Side-chain preferences of a minibinder against a TACK group nuclease domain protein

The target is the Phage-Barnase-EndoU-ColicinE5/D-RelE like nuclease 3 domain-containing protein from the TACK group.

Target sequence, possibly one domain of the protein: MKDLAIYNILTINGACRETDRGAMKVRFSKRVLNHIVKRHPEVEAHVHKIAETVEYPEVIIRGTRGELKALKFYPALPIGPKYLVVVYREIHEEKVIITAYFTSNLAKIRGEIIWIK

Starting sequence of the 69-residue minibinder: DLIDAFAKAMQKTYDELKSKALKRRLKKIMDDFDREMAATGGDDNEDNEVFRKYLKKFRGVKRANAALQ

Predicted complex (target, then binder):
Amino acid sequence: MKDLAIYNILTINGACRETDRGAMKVRFSKRVLNHIVKRHPEVEAHVHKIAETVEYPEVIIRGTRGELKALKFYPALPIGPKYLVVVYREIHEEKVIITAYFTSNLAKIRGEIIWIK
Amino acid sequence: DLIDAFAKAMQKTYDELKSKALKRRLKKIMDDFDREMAATGGDDNEDNEVFRKYLKKFRGVKRANAALQ
Repeated sequence: MKDLAIYNILTINGACRETDRGAMKVRFSKRVLNHIVKRHPEVEAHVHKIAETVEYPEVIIRGTRGELKALKFYPALPIGPKYLVVVYREIHEEKVIITAYFTSNLAKIRGEIIWIK
Repeated sequence: DLIDAFAKAMQKTYDELKSKALKRRLKKIMDDFDREMAATGGDDNEDNEVFRKYLKKFRGVKRANAALQ
């Protein structure tokens, strides 16, 4: 198994296109993934959605401690319709994943919207 | 909470819009959103349905404004 997965993505804030390699990389290790799944077991079957949500979010939120939250709606999950919330930081043109979880409770998602698709 | 954050994002866009027609359209969207959200009684599914409906309408205003640029 790989300890690290890196994905190329476009700039999430809708900034201008970079030249050859304008996509930002999404970075998380197997250790981080295992931590996410331990706290949020519902994510285990949906790990590919983490990069998808950071790459194609519907909303980006800045949390109170400067963390970013990418939000995307998934209407057809086995557990019913939910938002995936992916919490990350931007470090050196990479998006470093902190955690991810599904929720239907909008009131629990805190912070300021800084971007809407 | 996300609902409050969305209301604030729409208000910010309203303040920045230059087209009077788009301002009127967005004001109606904002007022209808407040009314429909108040009617959900806090039910998660109803909140989500209303939020998604108005997120789509707001994106329409943003797209229309971009087309004027």

All structures and binding effects described here are computed, and none has been measured.

Round 1 makes the swaps D1->V + F58->T. The binder's N-terminal D1 rests on target A107, and its F58, in helix 3, lies against target I116. So modified, the binder is predicted to bind less readily. No reliable pose emerges, and the loss cannot be assigned to either swap alone. The starting design remains the incumbent, the best design so far and the basis for the next variant.

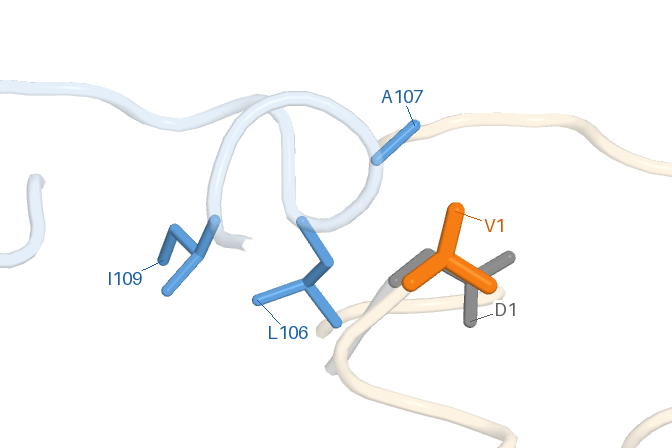
Binder swap D1->V near target L106, A107 and I109, with the old side chain in gray, the new one in orange and target residues in blue. These views use one predicted model apiece and draw its polar contacts as dashes; the description keeps to bonds found in a majority of the models.

Round 2 applies D1->N alone, again changing the aspartate that touches target A107. Per the model, this swap probably enhances recognition greatly. Asparagine keeps the same contact, so the contacts do not explain the gain, though removing a negative charge while keeping a small polar group may help. This variant becomes the incumbent.

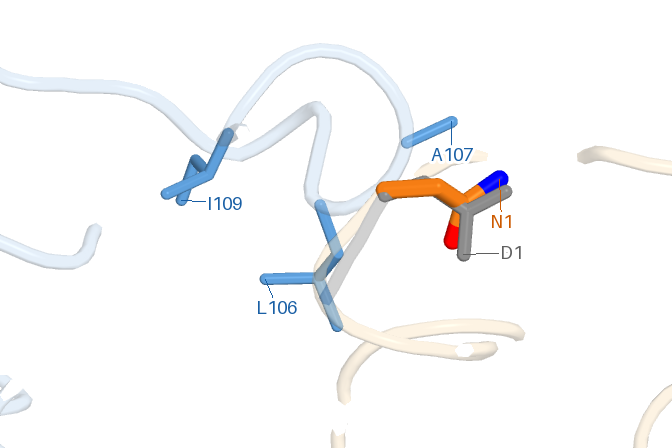
Binder swap D1->N beside target L106, A107 and I109.

Round 3 replaces that asparagine, still against target A107, by N1->Y. If the binder takes on this swap, its engagement is expected to be severely impaired. The variant cannot be placed on the target with confidence, perhaps because an aromatic ring is too bulky here. N1 stays.

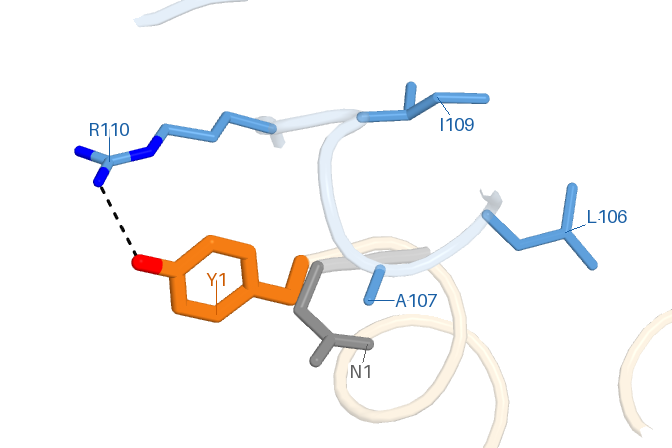
Binder swap N1->Y with target L106, A107, I109 and R110.

Round 4 tests L55->F in binder helix 3, where the leucine meets V59 and I116 on the target's strands. On this prediction, the swap would make binding much weaker. No dependable pose is found. Phenylalanine is also hydrophobic, so its size and flat shape are the likelier difficulty.

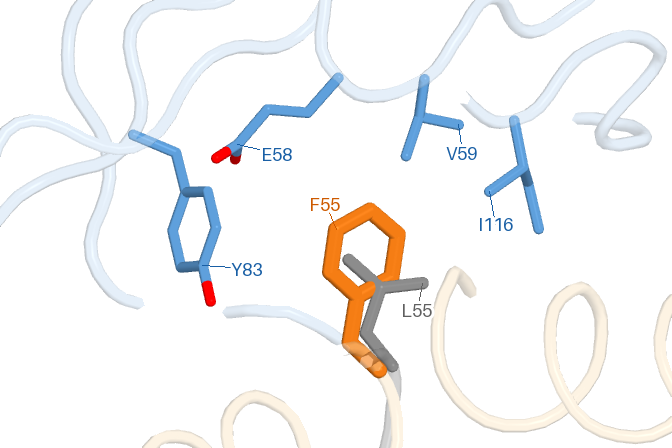
Binder swap L55->F among target E58, V59, Y83 and I116.

Round 5 introduces N48->H at a helix 3 position that leans on target F73. Upon this swap, the modelled complex forms about as readily as before. Histidine keeps that contact, reaches target S104 and L106, and hydrogen-bonds to the backbone of S104. The extra contacts bring no clear advantage, and the incumbent keeps N48.

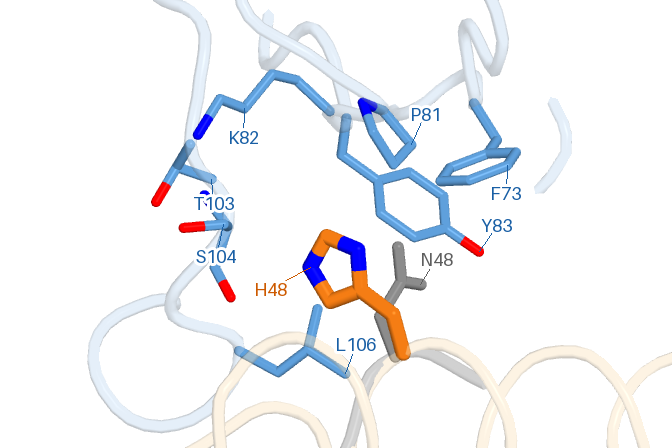
Binder swap N48->H near target F73, Y83, S104 and L106.

Round 6 makes L2->A. This helix 1 leucine nestles among target I61, L71, L106, I109 and I113, and its backbone hydrogen-bonds to the backbones of L106 and I109. Within the binding region, the swap is predicted to disfavor binding strongly. The variant has no trustworthy pose, plausibly because a methyl group cannot fill the hydrophobic pocket.

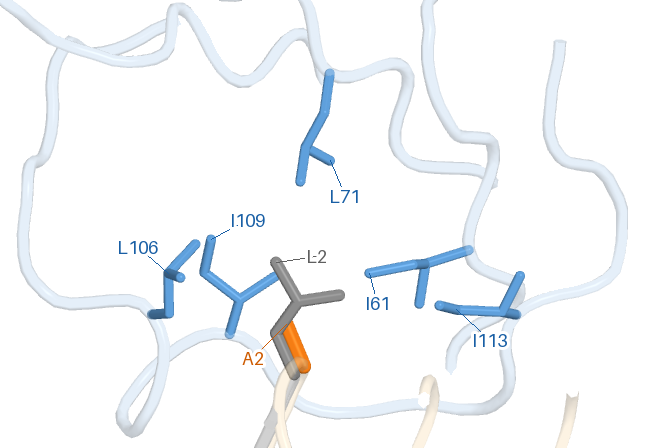
Binder swap L2->A amid target I61, L71, L106, I109 and I113.

Round 7 turns to A5->F, a turn further along helix 1, where alanine sits against target I113. Carrying this swap, the binder is expected to bind far less readily. Its placement is uncertain, but a ring could well crowd a spot where the helix runs close to the target's strand.

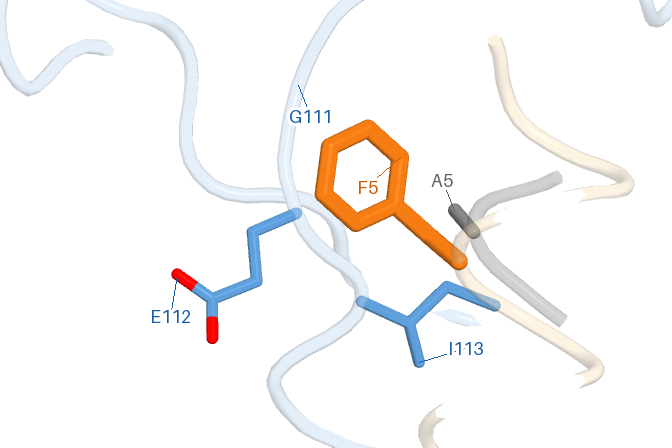
Binder swap A5->F beside target G111, E112 and I113.

Round 8 examines F51->W, at a helix 3 residue touching target Y83 and L106. Per the model, the swap probably leaves recognition intact. Tryptophan retains both neighbours, adds target V59 and forms a hydrogen bond to Y83. The site appears to accept a larger aromatic group without rewarding it, and the binder keeps F51.

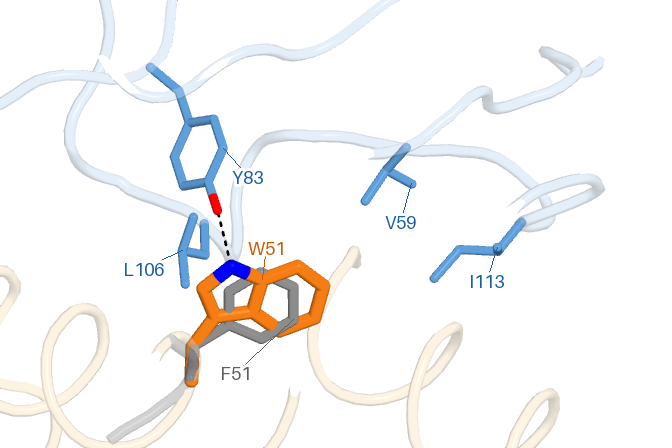
Binder swap F51->W with target V59, Y83, L106 and I113.

Round 9 applies A5->I to the alanine facing target I113. With this swap, predicted engagement is greatly impaired. Isoleucine touches target R110, G111, E112 and I113, and binder R59 gains a contact with target I116. However, binder F6 leaves I116, and binder K62 loses its hydrogen bond to that residue's backbone. The added bulk seems to shift the binder on the strand.

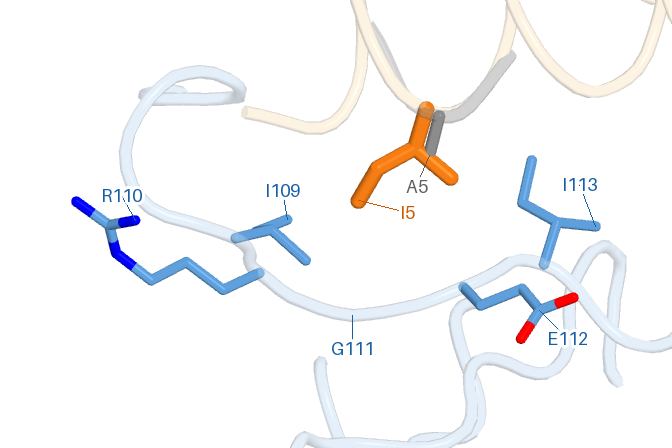
Binder swap A5->I alongside target residues I109 to I113.

Round 10 tries A5->V at the same point of contact with target I113. On this prediction, binding would be far weaker. No convincing arrangement of the complex results. Even valine may be too large here, and its branching near the backbone also suits a helix less well than alanine does.

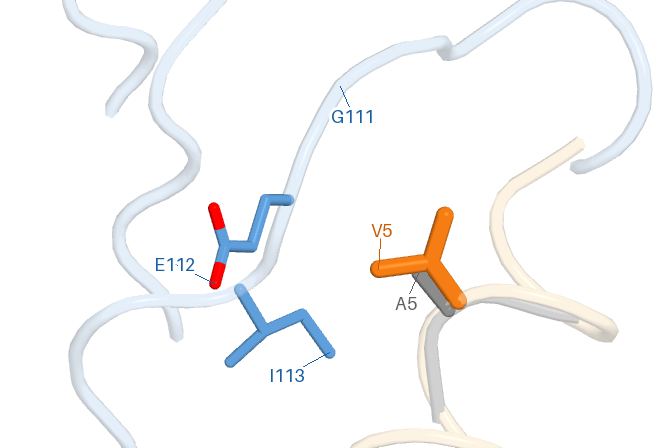
Binder swap A5->V next to target G111, E112 and I113.

Round 11 makes L55->K, replacing the leucine that lies on target V59 and I116. Upon this swap, the complex is predicted to form much less readily. The pose is unresolved, but burying a charged amine against these hydrocarbon side chains would probably be costly.

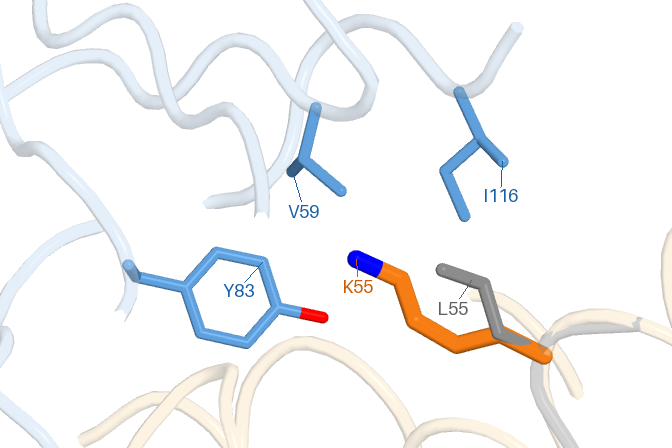
Binder swap L55->K, laid onto the earlier design's pose, with target V59, Y83 and I116.

Round 12 exchanges the same leucine on target V59 and I116 for its isomer, L55->I. In the computed complex, this swap disfavors binding. Isoleucine holds I116 but loses V59, while binder N48 gains a hydrogen bond to the backbone of target S104. Leucine's shape appears better suited to spanning the two strand residues, and it is retained.

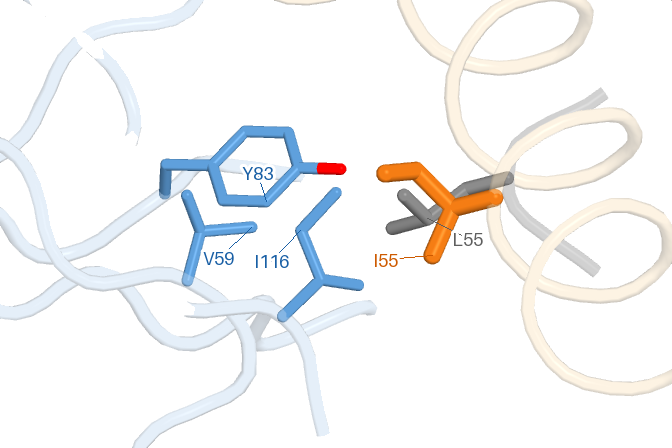
Binder swap L55->I near target V59, Y83 and I116.

Round 13 tests L2->S, at the leucine enclosed by target I61, L71, L106, I109 and I113. So altered, the binder is predicted to bind far less readily. As with alanine, no reliable pose is obtained, which supports the inference that this pocket needs a substantial nonpolar side chain.

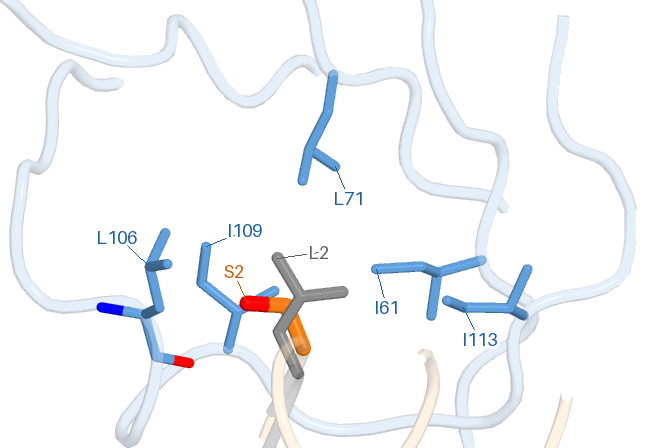
Binder swap L2->S, laid onto the earlier design's pose, with target I61, L71, L106, I109 and I113.

Round 14 introduces R52->V in helix 3. The arginine forms a salt bridge with target E58, lies against target F73 and hydrogen-bonds to target Y83. Per the model, the swap probably impairs recognition severely. Valine makes only a packing contact with Y83, and the loss of arginine's reach, charge and hydrogen-bond donors is the likely cause.

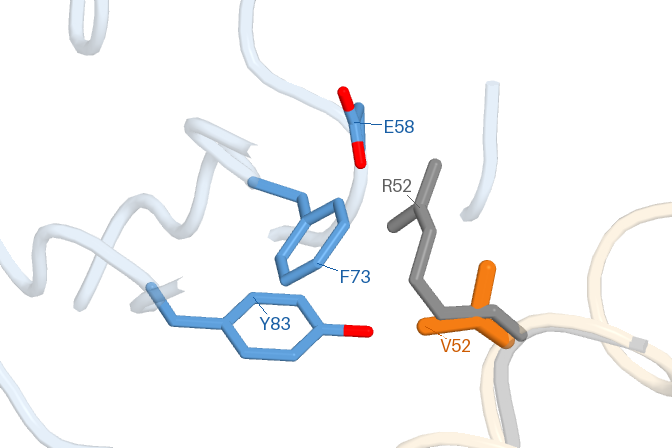
Binder swap R52->V with target E58, F73 and Y83.

Round 15 reverses a charge in helix 2 with D34->K, at a residue that has no persistent contact with the target. If the binder takes on this swap, its engagement is expected to be greatly enhanced. Lysine makes no lasting contact either, so direct interactions do not explain the result. A change in the binder's own stability or in long-range electrostatics is possible. The new incumbent carries N1 and K34.

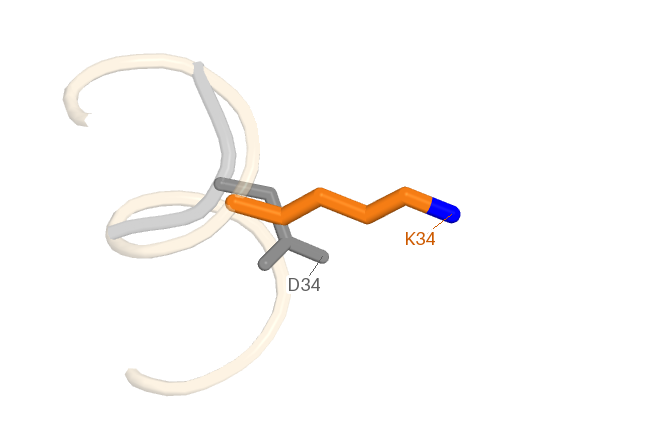
Binder swap D34->K, with no target residue close enough to be drawn.

Round 16 combines A5->L + N48->S, at residues touching target I113 and F73 respectively. On this prediction, the pair would make binding much weaker. Leucine meets target G111 and I113, while serine only grazes target F73, Y83 and L106. Binder F6 loses target I113, and binder R52 loses its hydrogen bond to target Y83. Crowding at position 5 would fit the earlier rounds, but the two effects cannot be separated. Neither swap is kept.

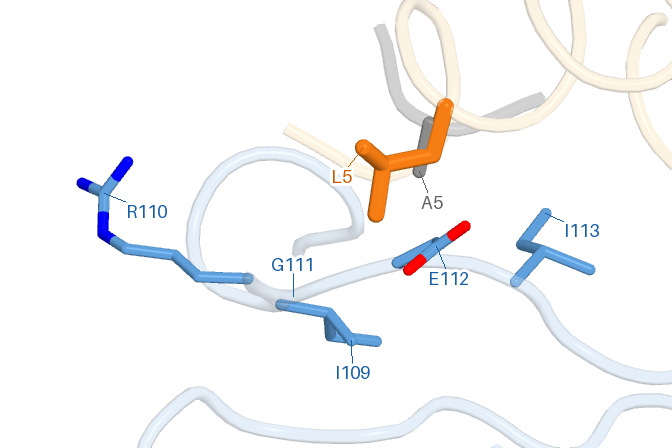
Binder swap A5->L alongside target residues I109 to I113.

Round 17 pairs I3->P + N48->I. Binder I3 rests on target L106, and binder N48 on target F73. Upon these swaps, the modelled complex forms more readily. Proline keeps the L106 contact, and the new isoleucine covers target F73, S104 and L106. Proline often suits the first turn of a helix, and isoleucine may suit this largely nonpolar patch, but neither can be credited alone. Both enter the incumbent.

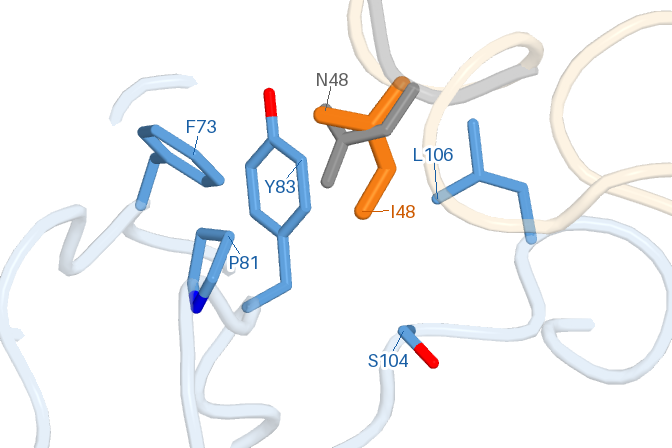
Binder swap N48->I among target F73, P81, Y83, S104 and L106.

Round 18 makes E46->G, at a helix 3 residue without a stable partner on the target. The swap has a roughly neutral influence on predicted binding. Glycine likewise makes no sustained contact, suggesting that this side chain matters little to the interface. The incumbent keeps E46.

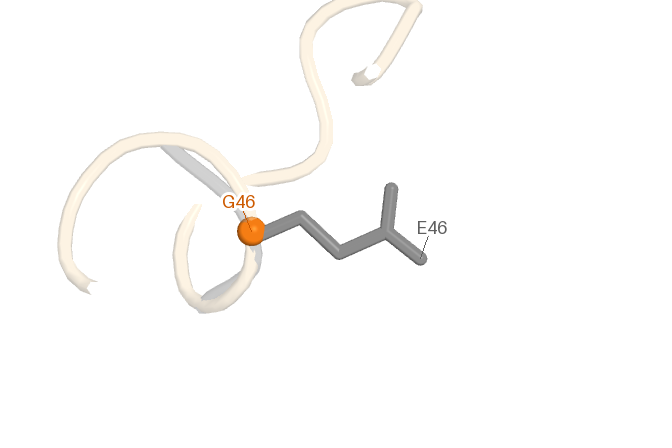
Binder swap E46->G, with no target residue near enough to appear.

Round 19 applies L2->Y to the leucine that now touches target L71, L106, I109 and I113. Bearing this swap, the binder is predicted to bind less readily. Tyrosine preserves those contacts and the backbone hydrogen bonds, and extends to target V59 and I61, but binder L55 loses target V59 and I116. The larger ring may gain its reach at the expense of helix 3 packing, and the binder keeps L2.

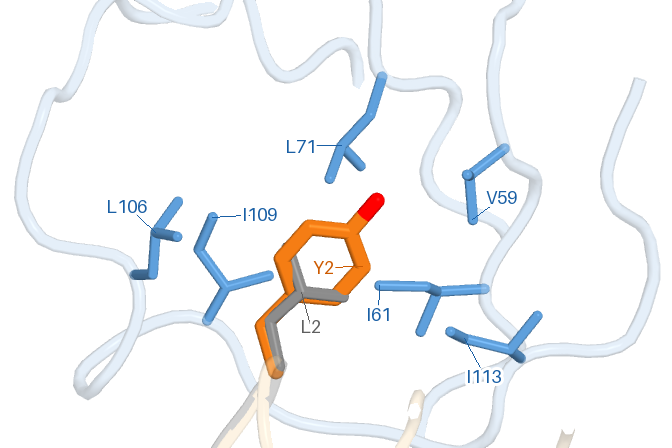
Binder swap L2->Y amid target V59, I61, L71, L106, I109 and I113.

The best design overall is the incumbent from round 17, which carries D1->N + I3->P + D34->K + N48->I. It ranks far above the starting design, and its interface is predicted with confidence.

Final sequence: NLPDAFAKAMQKTYDELKSKALKRRLKKIMDDFKREMAATGGDDNEDIEVFRKYLKKFRGVKRANAALQ

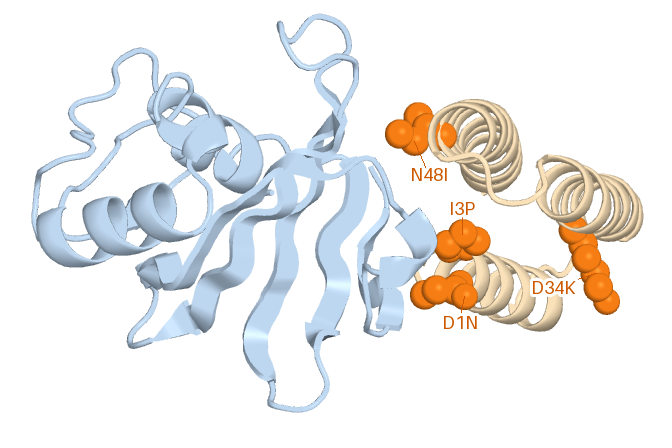
The whole final complex, with the target in pale blue, the binder in pale orange and the side chains that differ from the start as orange spheres.

The predictions favor a binder that covers the target's hydrophobic surface with closely fitted side chains from helices 1 and 3. In helix 1, they favor leucine at position 2, in the pocket formed by target L71, L106, I109 and I113, and alanine at position 5 against target I113. In helix 3, they favor leucine at position 55, spanning target V59 and I116, and arginine at position 52, linking target E58, F73 and Y83. Binder position 51 accepts phenylalanine or tryptophan. Binder F6, A9, D44, F58, R59 and K62 complete the modelled interface, although none is varied on its own.

The predictions also favor the small, neutral asparagine at binder position 1, lysine at position 34 away from the interface, and proline at 3 together with isoleucine at 48. They disfavor tyrosine at 1, small residues or tyrosine at 2, bulkier residues at 5, valine at 52, and a ring, a positive charge or different branching at 55. Additional contacts alone do not ensure better predicted binding, particularly when a larger side chain gains them while other binder residues lose theirs.